# Reading a nanobody interface, substitution by substitution

The target is a WYL domain-containing protein from Spirosoma: MNTTQPDSVWSIIDSAITTQRVIQIKQNKSWRTLEPYQFGFPKEGRKQLTIYGYYLDIVPDADTPSRWQLVELENVEEIELTNYWFQPRADYTGQTDLMQTIFCQLTAQKKRRKKRLNKPDIIPYSPN

The starting nanobody, numbered sequentially along its chain, is: EVQLQASGGGLVQPGGSLRLSCAASGIIFSLLTMSWYRQAPGKQREVVATINRFGKTSYQDSVEGRFTISRDMAKNTVYLQMNSLKPEDTAVYFCNALLPTEPDYNYWGQGTQVTVSS

Predicted starting complex, target first:
């Protein structure tokens, strides 16, 4: 759902972080697509509602060497939850060095877990 | 094998128009973010316009309002309509295909020259 109301923006971001869904945000006539990880106020700069997230639609270059970005939520024209879910990136450790106040955040990915063998089964044979 | 075939460049007078095309093969087009980049002599390559798999677009400030990125899903082709061309738009233009969930998987087409001069 597209919305520019502050409560709706907050609710969409909270839902996206909680359910690990990719979002799209339009600001300054341009769309940005990202995996949102933390939502709050940054440690430095203006006290502006901000997402710490991972941009999906760019190729890193010398001017923008990282896809990890702070996205200030000033003048949000539209915001959308997509039907695409993501798993936390391996280099996300729950770091809070850029955020002072965090209203919602993803839990860092834990060590690899043993694969469940009996779920969900389209396996053509029975385990003995 | 992924292939990107860019075309449509040429010589045009200031104020003129050109339409660039980039046809993609060897990859599922509906999963891609497609972008146009340009590189002028002695300058770094820069992104000009982007259209993602949801049809959402993004433009460099200097071309916003003059350039339009679009795509034809049936032809696996992305377009850049360039209007009100200026001498500073002179560059080699490249298309790029990016798989957004796997950012190391991106591909470049050969460039096409756009020259805006009297």
């Amino acid at each position: 759902m597209n919305t520019t109301q502050p409560d709706s923006v907050w609710s969409i971001i909270d839902s996206a972080i909680t359910t690990q869904r990719v979002i799209q945000i339009k600001q300054n006539k341009s769309w940005r697509t990202l995996e949102p990880y933390q939502f709050g106020f940054p440690k430095e700069g203006r006290k502006q509602l901000t997402i710490y997230g991972y941009y999906l639609d760019i190729v890193p270059d010398a001017d923008t060497p990282s896809r990890w970005q702070l996205v200030e939520l000033e003048n949000v024209e539209e915001i959308e939850l997509t039907n695409y879910w993501f798993q936390p990136r391996a280099d996300y450790t729950g770091q809070t060095d850029l955020m002072q106040t965090i209203f919602c955040q993803l839990t860092a990915q834990k060590k690899r877990r043993k694969k469940r063998l009996n779920k969900p089964d389209i396996i053509p044979y029975s385990p003995n | 094998e992924v292939q990107l075939q860019a075309s449509g460049g040429g010589l045009v007078q200031p104020g003129g128009s050109l339409r660039l095309s980039c046809a993609a093969s060897g990859i599922i087009f509906s999963l891609l973010t497609m972008s146009w980049y340009r590189q002028a002599p002695g300058k770094q390559r820069e992104v000009v316009a982007t259209i993602n798999r949801f049809g959402k677009t993004s433009y460099q400030d200097s071309v916003e309002g003059r350039f339009t990125i679009s795509r034809d899903m049936a032809k696996n082709t992305v377009y850049l309509q360039m209007n009100s061309l200026k001498p500073e738009d002179t560059a080699v233009y490249f298309c790029n295909a990016l798989l957004p969930t796997e950012p190391d998987y991106n591909y470049w087409g050969q460039g096409t020259q756009v020259t805006v001069s009297s």

All structures and binding effects described here are computed predictions, and none is measured.

## CDR3 and the target's loops

The first variant changes L to H at position 98, in CDR3 of the binder. All told, it is predicted to bind the target far more weakly than the starting design. Binder L98 rests against the target's loop residues D57, I58 and V59, whereas the histidine variant cannot be placed on the target with confidence. A polar ring probably suits the greasy I58 and V59 less well than leucine does.

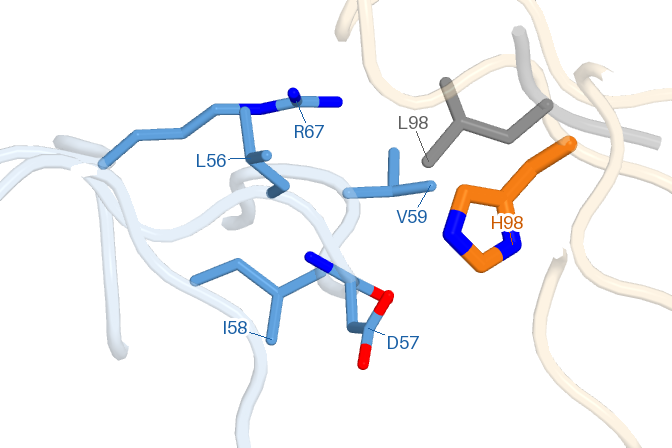
L to H at position 98 near target D57, I58 and V59, with the old side chain gray, the new one orange and target residues blue. Each close-up shows one of several predicted models, with close polar atoms joined by dashes; the text goes by what most predictions agree on, which may be fewer bonds.

P to D at position 103, also in CDR3: a large predicted impairment. Binder P103 lies against target R67. Aspartate might seem a natural partner for arginine, but no reliable binding arrangement emerges. Proline restricts the backbone, so its value may lie in shaping the loop as well as in the contact. The starting design remains the parent sequence, the best so far and the basis for the next variant.

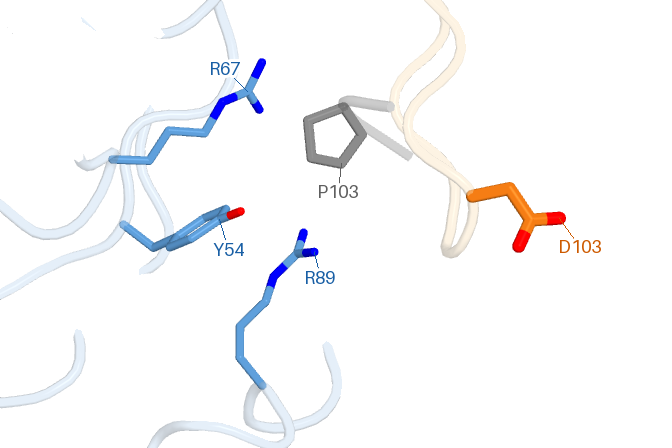
P to D at position 103, laid onto the parent's pose, with target Y54, R67 and R89.

## The CDR2 strand and the surrounding binder loops

Following Y to M at position 59, in CDR2, the target is expected to be bound better than by the parent sequence. Both residues hydrogen-bond to target S30 through their backbone, an interaction that needs no particular side chain. The contacts therefore do not explain the gain. M59 is carried forward into the parent sequence.

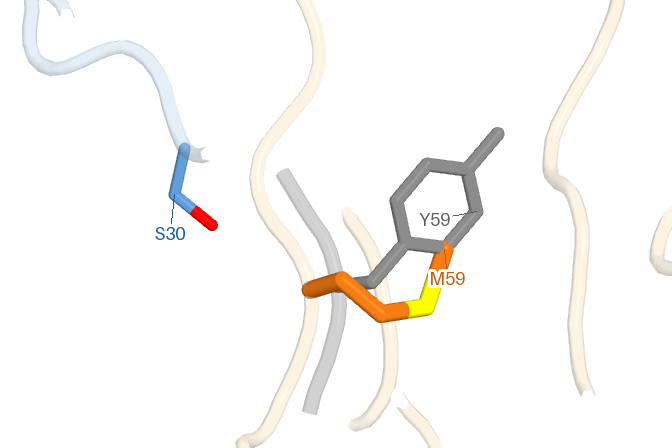
Y to M at position 59, beside target S30.

The next variant pairs S to A at position 58, in CDR2, with P to V at position 100, in CDR3. Overall, its modelled binding is much weaker. Binder S58 only grazes target S30 and W31, and A58 settles against S30. V100 keeps the proline's contact with target L56 and reaches Y84, but lacks its backbone hydrogen bond to target R67. Binder T33 also lets go of target D57, and binder N52 loses its hydrogen bond there. These losses may outweigh the added packing, though neither substitution can be blamed alone.

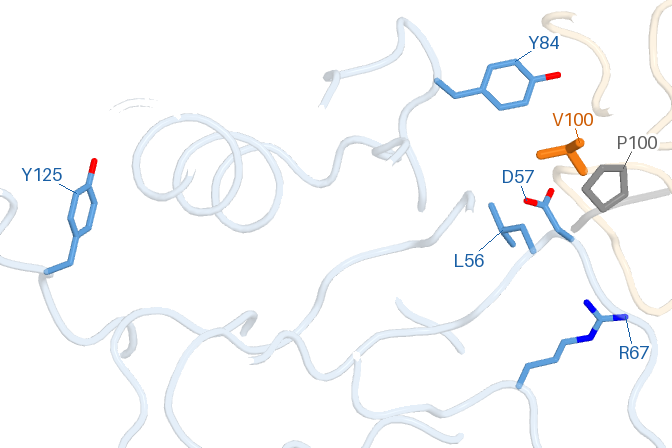
P to V at position 100, with target L56, D57, R67 and Y84.

P to D at position 103, now in the parent sequence carrying M59: a probable large impairment. The proline again touches target R67, and the aspartate variant again has no dependable pose. Methionine at position 59 evidently does not make this CDR3 substitution tolerable.

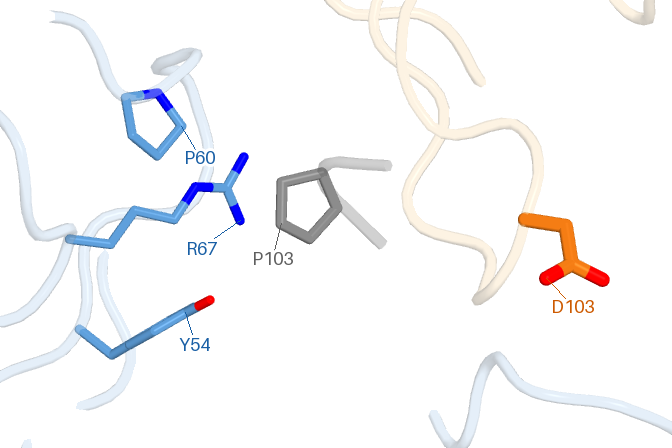
P to D at position 103, laid onto the parent's pose, with target Y54, P60 and R67.

After T to N at position 33, in CDR1, together with S to D at position 58, the target is predicted to be bound far worse than by the parent sequence. Binder T33 both hydrogen-bonds to target D57 and packs against it, while S58 makes only glancing contact with target S30 and W31. Asparagine can also form hydrogen bonds, but with a different reach and geometry. The variant's placement is too uncertain to show what either new side chain does.

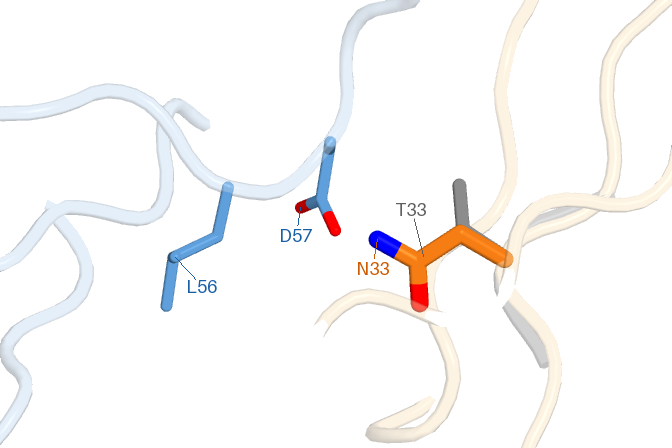
T to N at position 33, laid onto the parent's pose, with target L56 and D57.

Another variant changes only T to W at position 33. All told, it is computed to bind far more weakly. Tryptophan replaces the small hydroxyl-bearing partner of target D57 with a bulky double ring, and no trustworthy complex results. Crowding and the loss of the hydroxyl are both plausible causes.

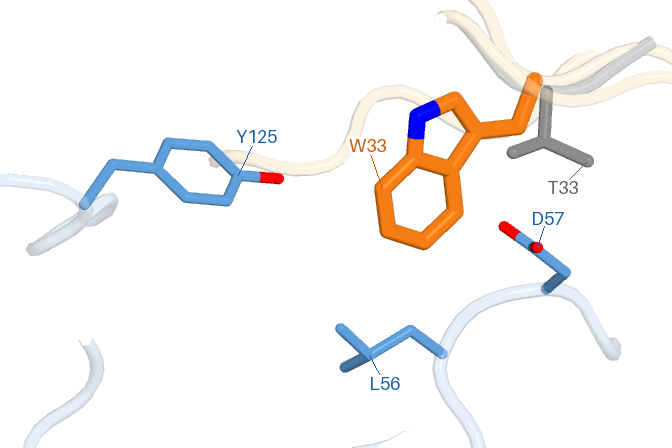
T to W at position 33, laid onto the parent's pose, with target L56, D57 and Y125.

S to E at position 58 with N to E at position 106, in CDR3: a large expected impairment. In the parent sequence, S58 brushes target S30 and W31, and N106 leans on target V59. The variant has no well-defined pose. Putting charges beside nonpolar side chains may be costly, but the two effects cannot be separated.

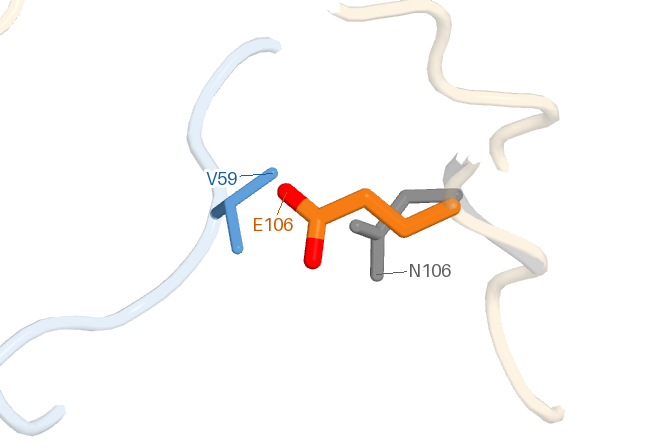
N to E at position 106, laid onto the parent's pose, with target V59.

## CDR2 against the target's strands

Following K to H at position 56, predicted binding is far worse than that of the parent sequence. Binder K56 lies along target Q24 and W31 and forms a salt bridge with E80. Histidine still touches W31 and hydrogen-bonds to Q24, but it is shorter and mostly uncharged, and the bridge disappears.

The pose also shifts. Binder Y37 and W108 reach target V59 and binder D104 pairs with target R67, while binder N52 leaves target D57 and binder E64 stops packing against target K29. The new contacts apparently do not repay the losses.

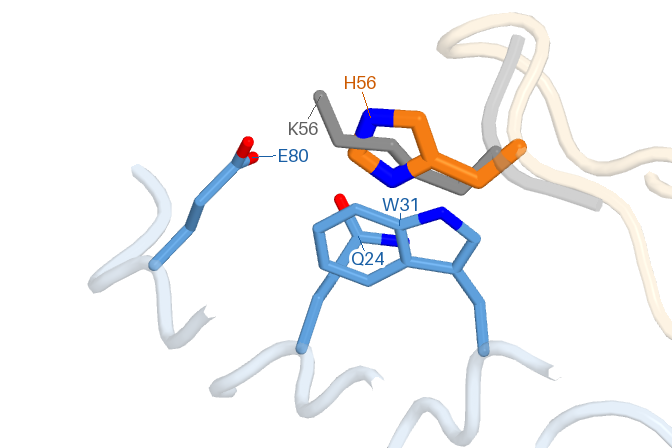
K to H at position 56, with target Q24, W31 and E80.

The next variant combines T to V at position 57, in CDR2, with P to G at position 103, in CDR3. Taken together, they give much weaker modelled binding. In the parent sequence, T57 shares a backbone-to-backbone hydrogen bond with target W31, and P103 touches target R67. The variant cannot be positioned reliably. Valine could in principle keep the backbone bond, while glycine could loosen CDR3, but this pairing does not isolate either effect.

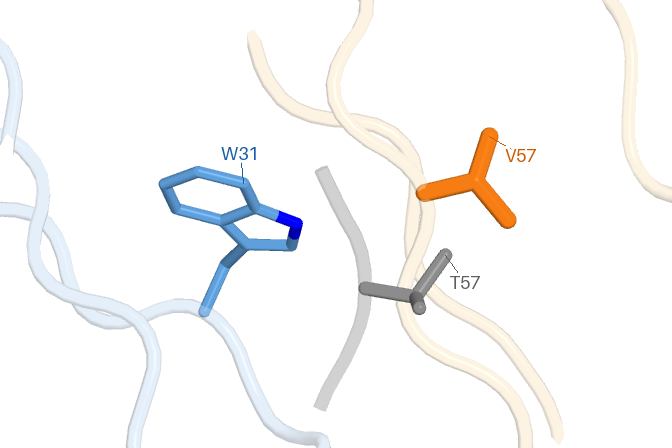
T to V at position 57, beside target W31.

S to N at position 58: a probable improvement. Where serine hardly reaches target S30 and W31, asparagine packs against both and hydrogen-bonds to the W31 backbone. The pose adjusts, giving up the backbone bonds from binder T57 and M59 to those residues, along with the packing of binder N52 against target D57. The longer amide may provide a better attachment in this setting. N58 joins M59 in the parent sequence.

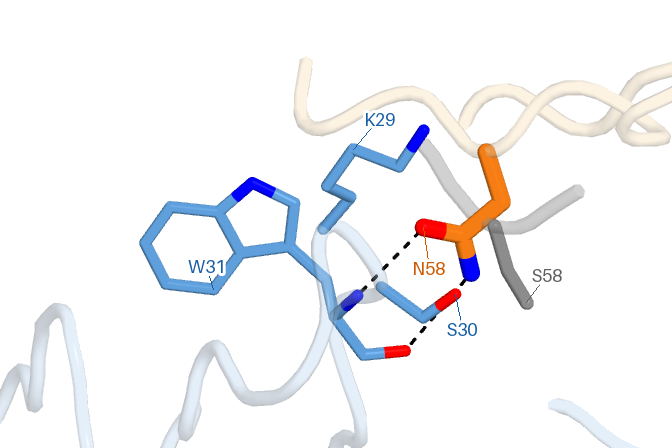
S to N at position 58, with target K29, S30 and W31.

With K to F at position 56, the target is expected to be bound far worse than by the new parent sequence. Phenylalanine touches target Q24, W31 and E80, so it fills the site, but it offers E80 no opposite charge. Both histidine and phenylalanine keep the W31 contact and lose the salt bridge, which suggests that lysine's charge is the important feature.

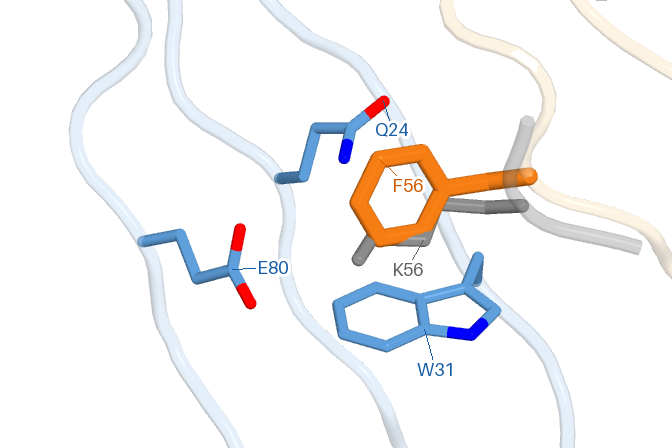
K to F at position 56, with target Q24, W31 and E80.

## CDR1, CDR3 and the surface around target R67

This variant joins T to V at position 33 with T to L at position 101, in CDR3. On balance, it is predicted to bind more weakly. Valine resembles threonine in shape and still packs against target D57, but has no hydroxyl for the hydrogen bond. L101 keeps the backbone bond to target R89 and loses threonine's contact with target Y84.

In the shifted pose, binder D104 engages target Y54 and R67, while binder L98 parts from target V59 and binder P103 from R67. The missing hydroxyl at position 33 fits the other results there, although L101 may contribute too.

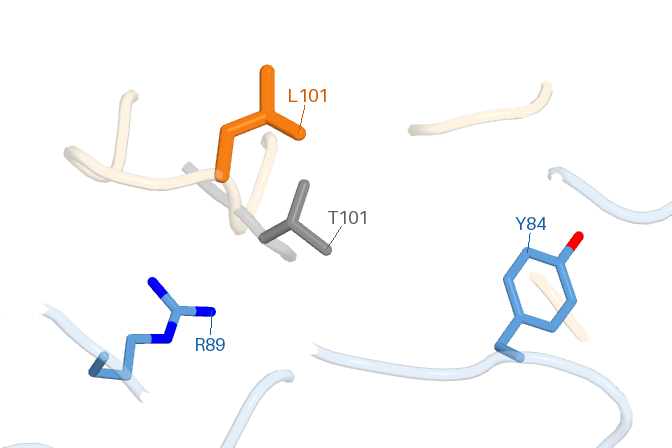
T to L at position 101, with target Y84 and R89.

Y to K at position 105, in CDR3: probably a wash in predicted binding. Neither residue holds a steady contact with the target, which may be why so large a chemical change is tolerated. Binder N106 picks up a contact with target V59 without evident benefit, and the parent sequence keeps Y105.

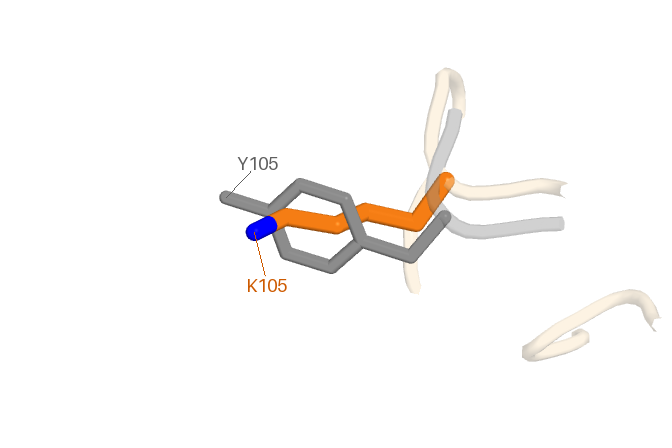
Y to K at position 105, with no target residue close enough to be drawn.

Following P to D at position 103, this time alongside N58 and M59, computed binding is far worse than that of the parent sequence. Proline packs against target P60 and R67, whereas aspartate finds no lasting partner. The pose moves, bringing binder F54 against target T33 and binder D104 into a salt bridge with R67. The arginine thus pairs with the neighbouring acid, and the proline's packing and rigidity seem to be lost for little return.

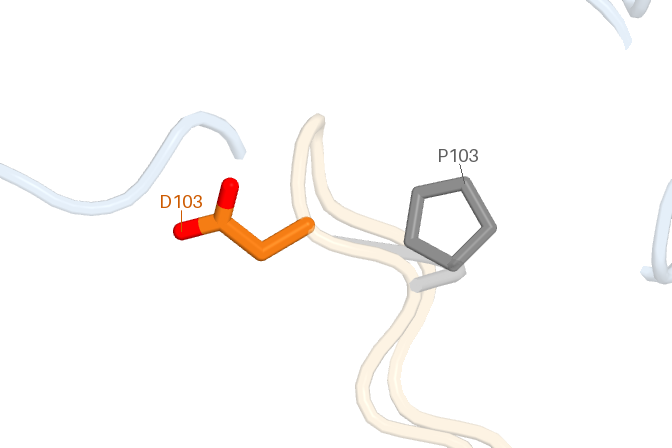
P to D at position 103, with the old binder laid onto the new pose and no target residue close enough to be drawn.

## CDR2 near target Q24, W31 and Y84

The next variant carries I to T at position 28, in CDR1, and F to D at position 54, in CDR2. All told, it is predicted to bind the target more strongly. Position 28 has no steady target contact before or after. Binder F54 rests on target Q24 and T82, while D54 hydrogen-bonds to Q24 and Y84 and packs against Y84. The pose shifts, and binder N52 loses a hydrogen bond to Q24.

An amide and a phenolic hydroxyl are good donors for a carboxylate, so D54 is a plausible source of the gain, but it is not tested alone. Both substitutions enter the parent sequence.

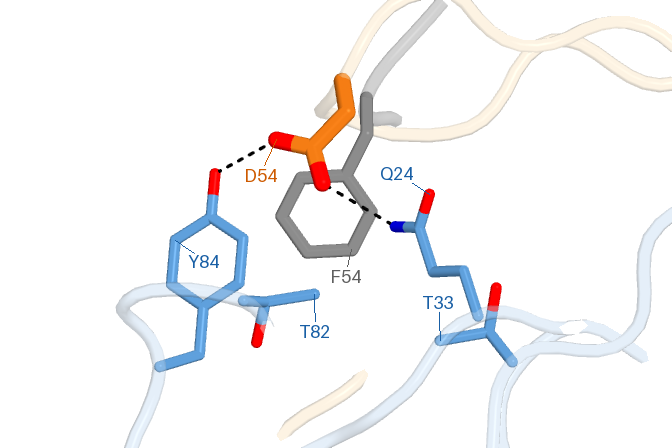
F to D at position 54, with target Q24, T33, T82 and Y84.

N to S at position 58, restoring the original residue: a probable wash. Serine gives up asparagine's hydrogen bond and close packing at target S30 and W31. However, binder T57 regains its backbone bond with W31, binder Y37 bonds to the backbone of target V59, and binder Q44 touches target A62. These contacts may compensate, suggesting that asparagine's advantage depends on the surrounding sequence. The parent sequence retains N58.

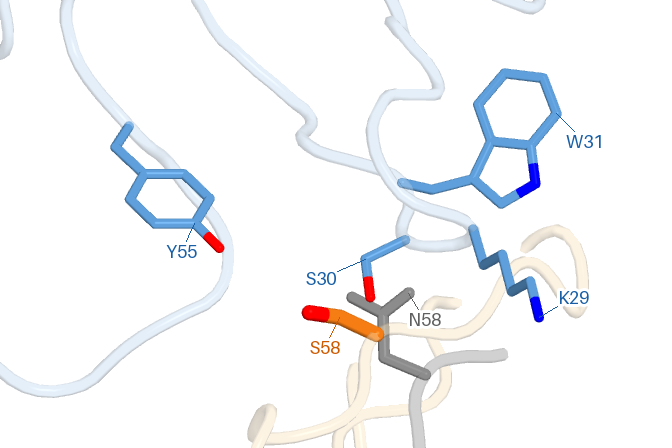
N to S at position 58, with target K29, S30, W31 and Y55.

After G to D at position 55, in CDR2, and Y to K at position 105, the target is expected to be bound about as well as by the parent sequence. Neither position touches the target consistently in either form. Binder T101 loses its backbone bond to target R89 with little apparent net effect. Neither substitution is kept.

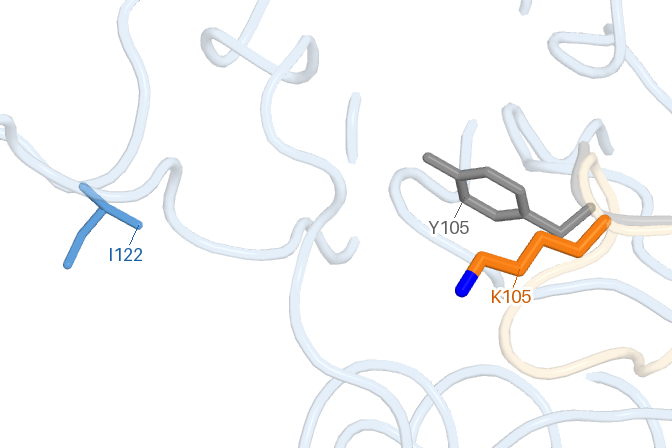
Y to K at position 105, with target I122.

## The whole interface

The best design carries I to T at position 28, F to D at position 54, S to N at position 58 and Y to M at position 59. It is predicted to bind far better than the starting nanobody, and its interface is modelled with confidence.

Its sequence is: EVQLQASGGGLVQPGGSLRLSCAASGITFSLLTMSWYRQAPGKQREVVATINRDGKTNMQDSVEGRFTISRDMAKNTVYLQMNSLKPEDTAVYFCNALLPTEPDYNYWGQGTQVTVSS

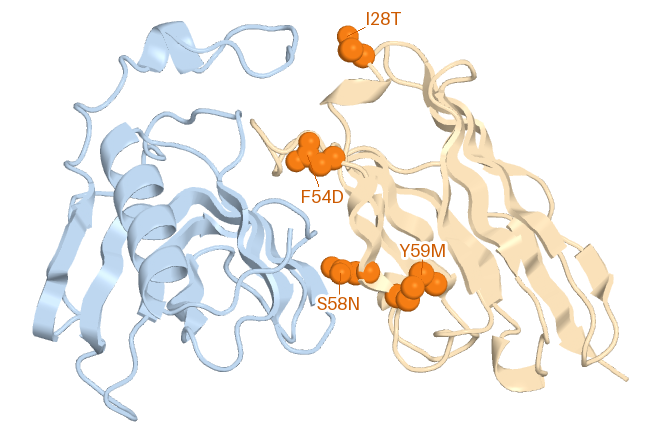
The whole final complex, with the target pale blue, the binder pale orange and the side chains that differ from the start as orange spheres.

In CDR2, the predictions favor a long, positive side chain at position 56, lying along target Q24 and W31 and pairing with E80. They also support aspartate at position 54 as a hydrogen-bond acceptor for target Q24 and Y84, though only in company with binder T28. Asparagine at position 58 fits against target S30 and W31, and serine does about as well once T28 and D54 are present. Methionine is favored over tyrosine at position 59, for reasons the contacts do not reveal.

Against the target's loops, the predictions favor a small hydroxyl-bearing threonine at binder position 33 for target D57, a nonpolar leucine at position 98 for target D57 and I58, and proline at position 103 for target R67, which also forms a salt bridge with binder D104. Binder P100 covers target L56, although its importance is not isolated. Positions 55 and 105 tolerate the charged residues tried without gaining from them. The substitutions to avoid, on these predictions, are those that remove the charge at position 56, enlarge position 33 or take away its hydroxyl, put a polar ring at position 98, or replace the proline at position 103, even with an acid that looks well placed to meet the target's arginine.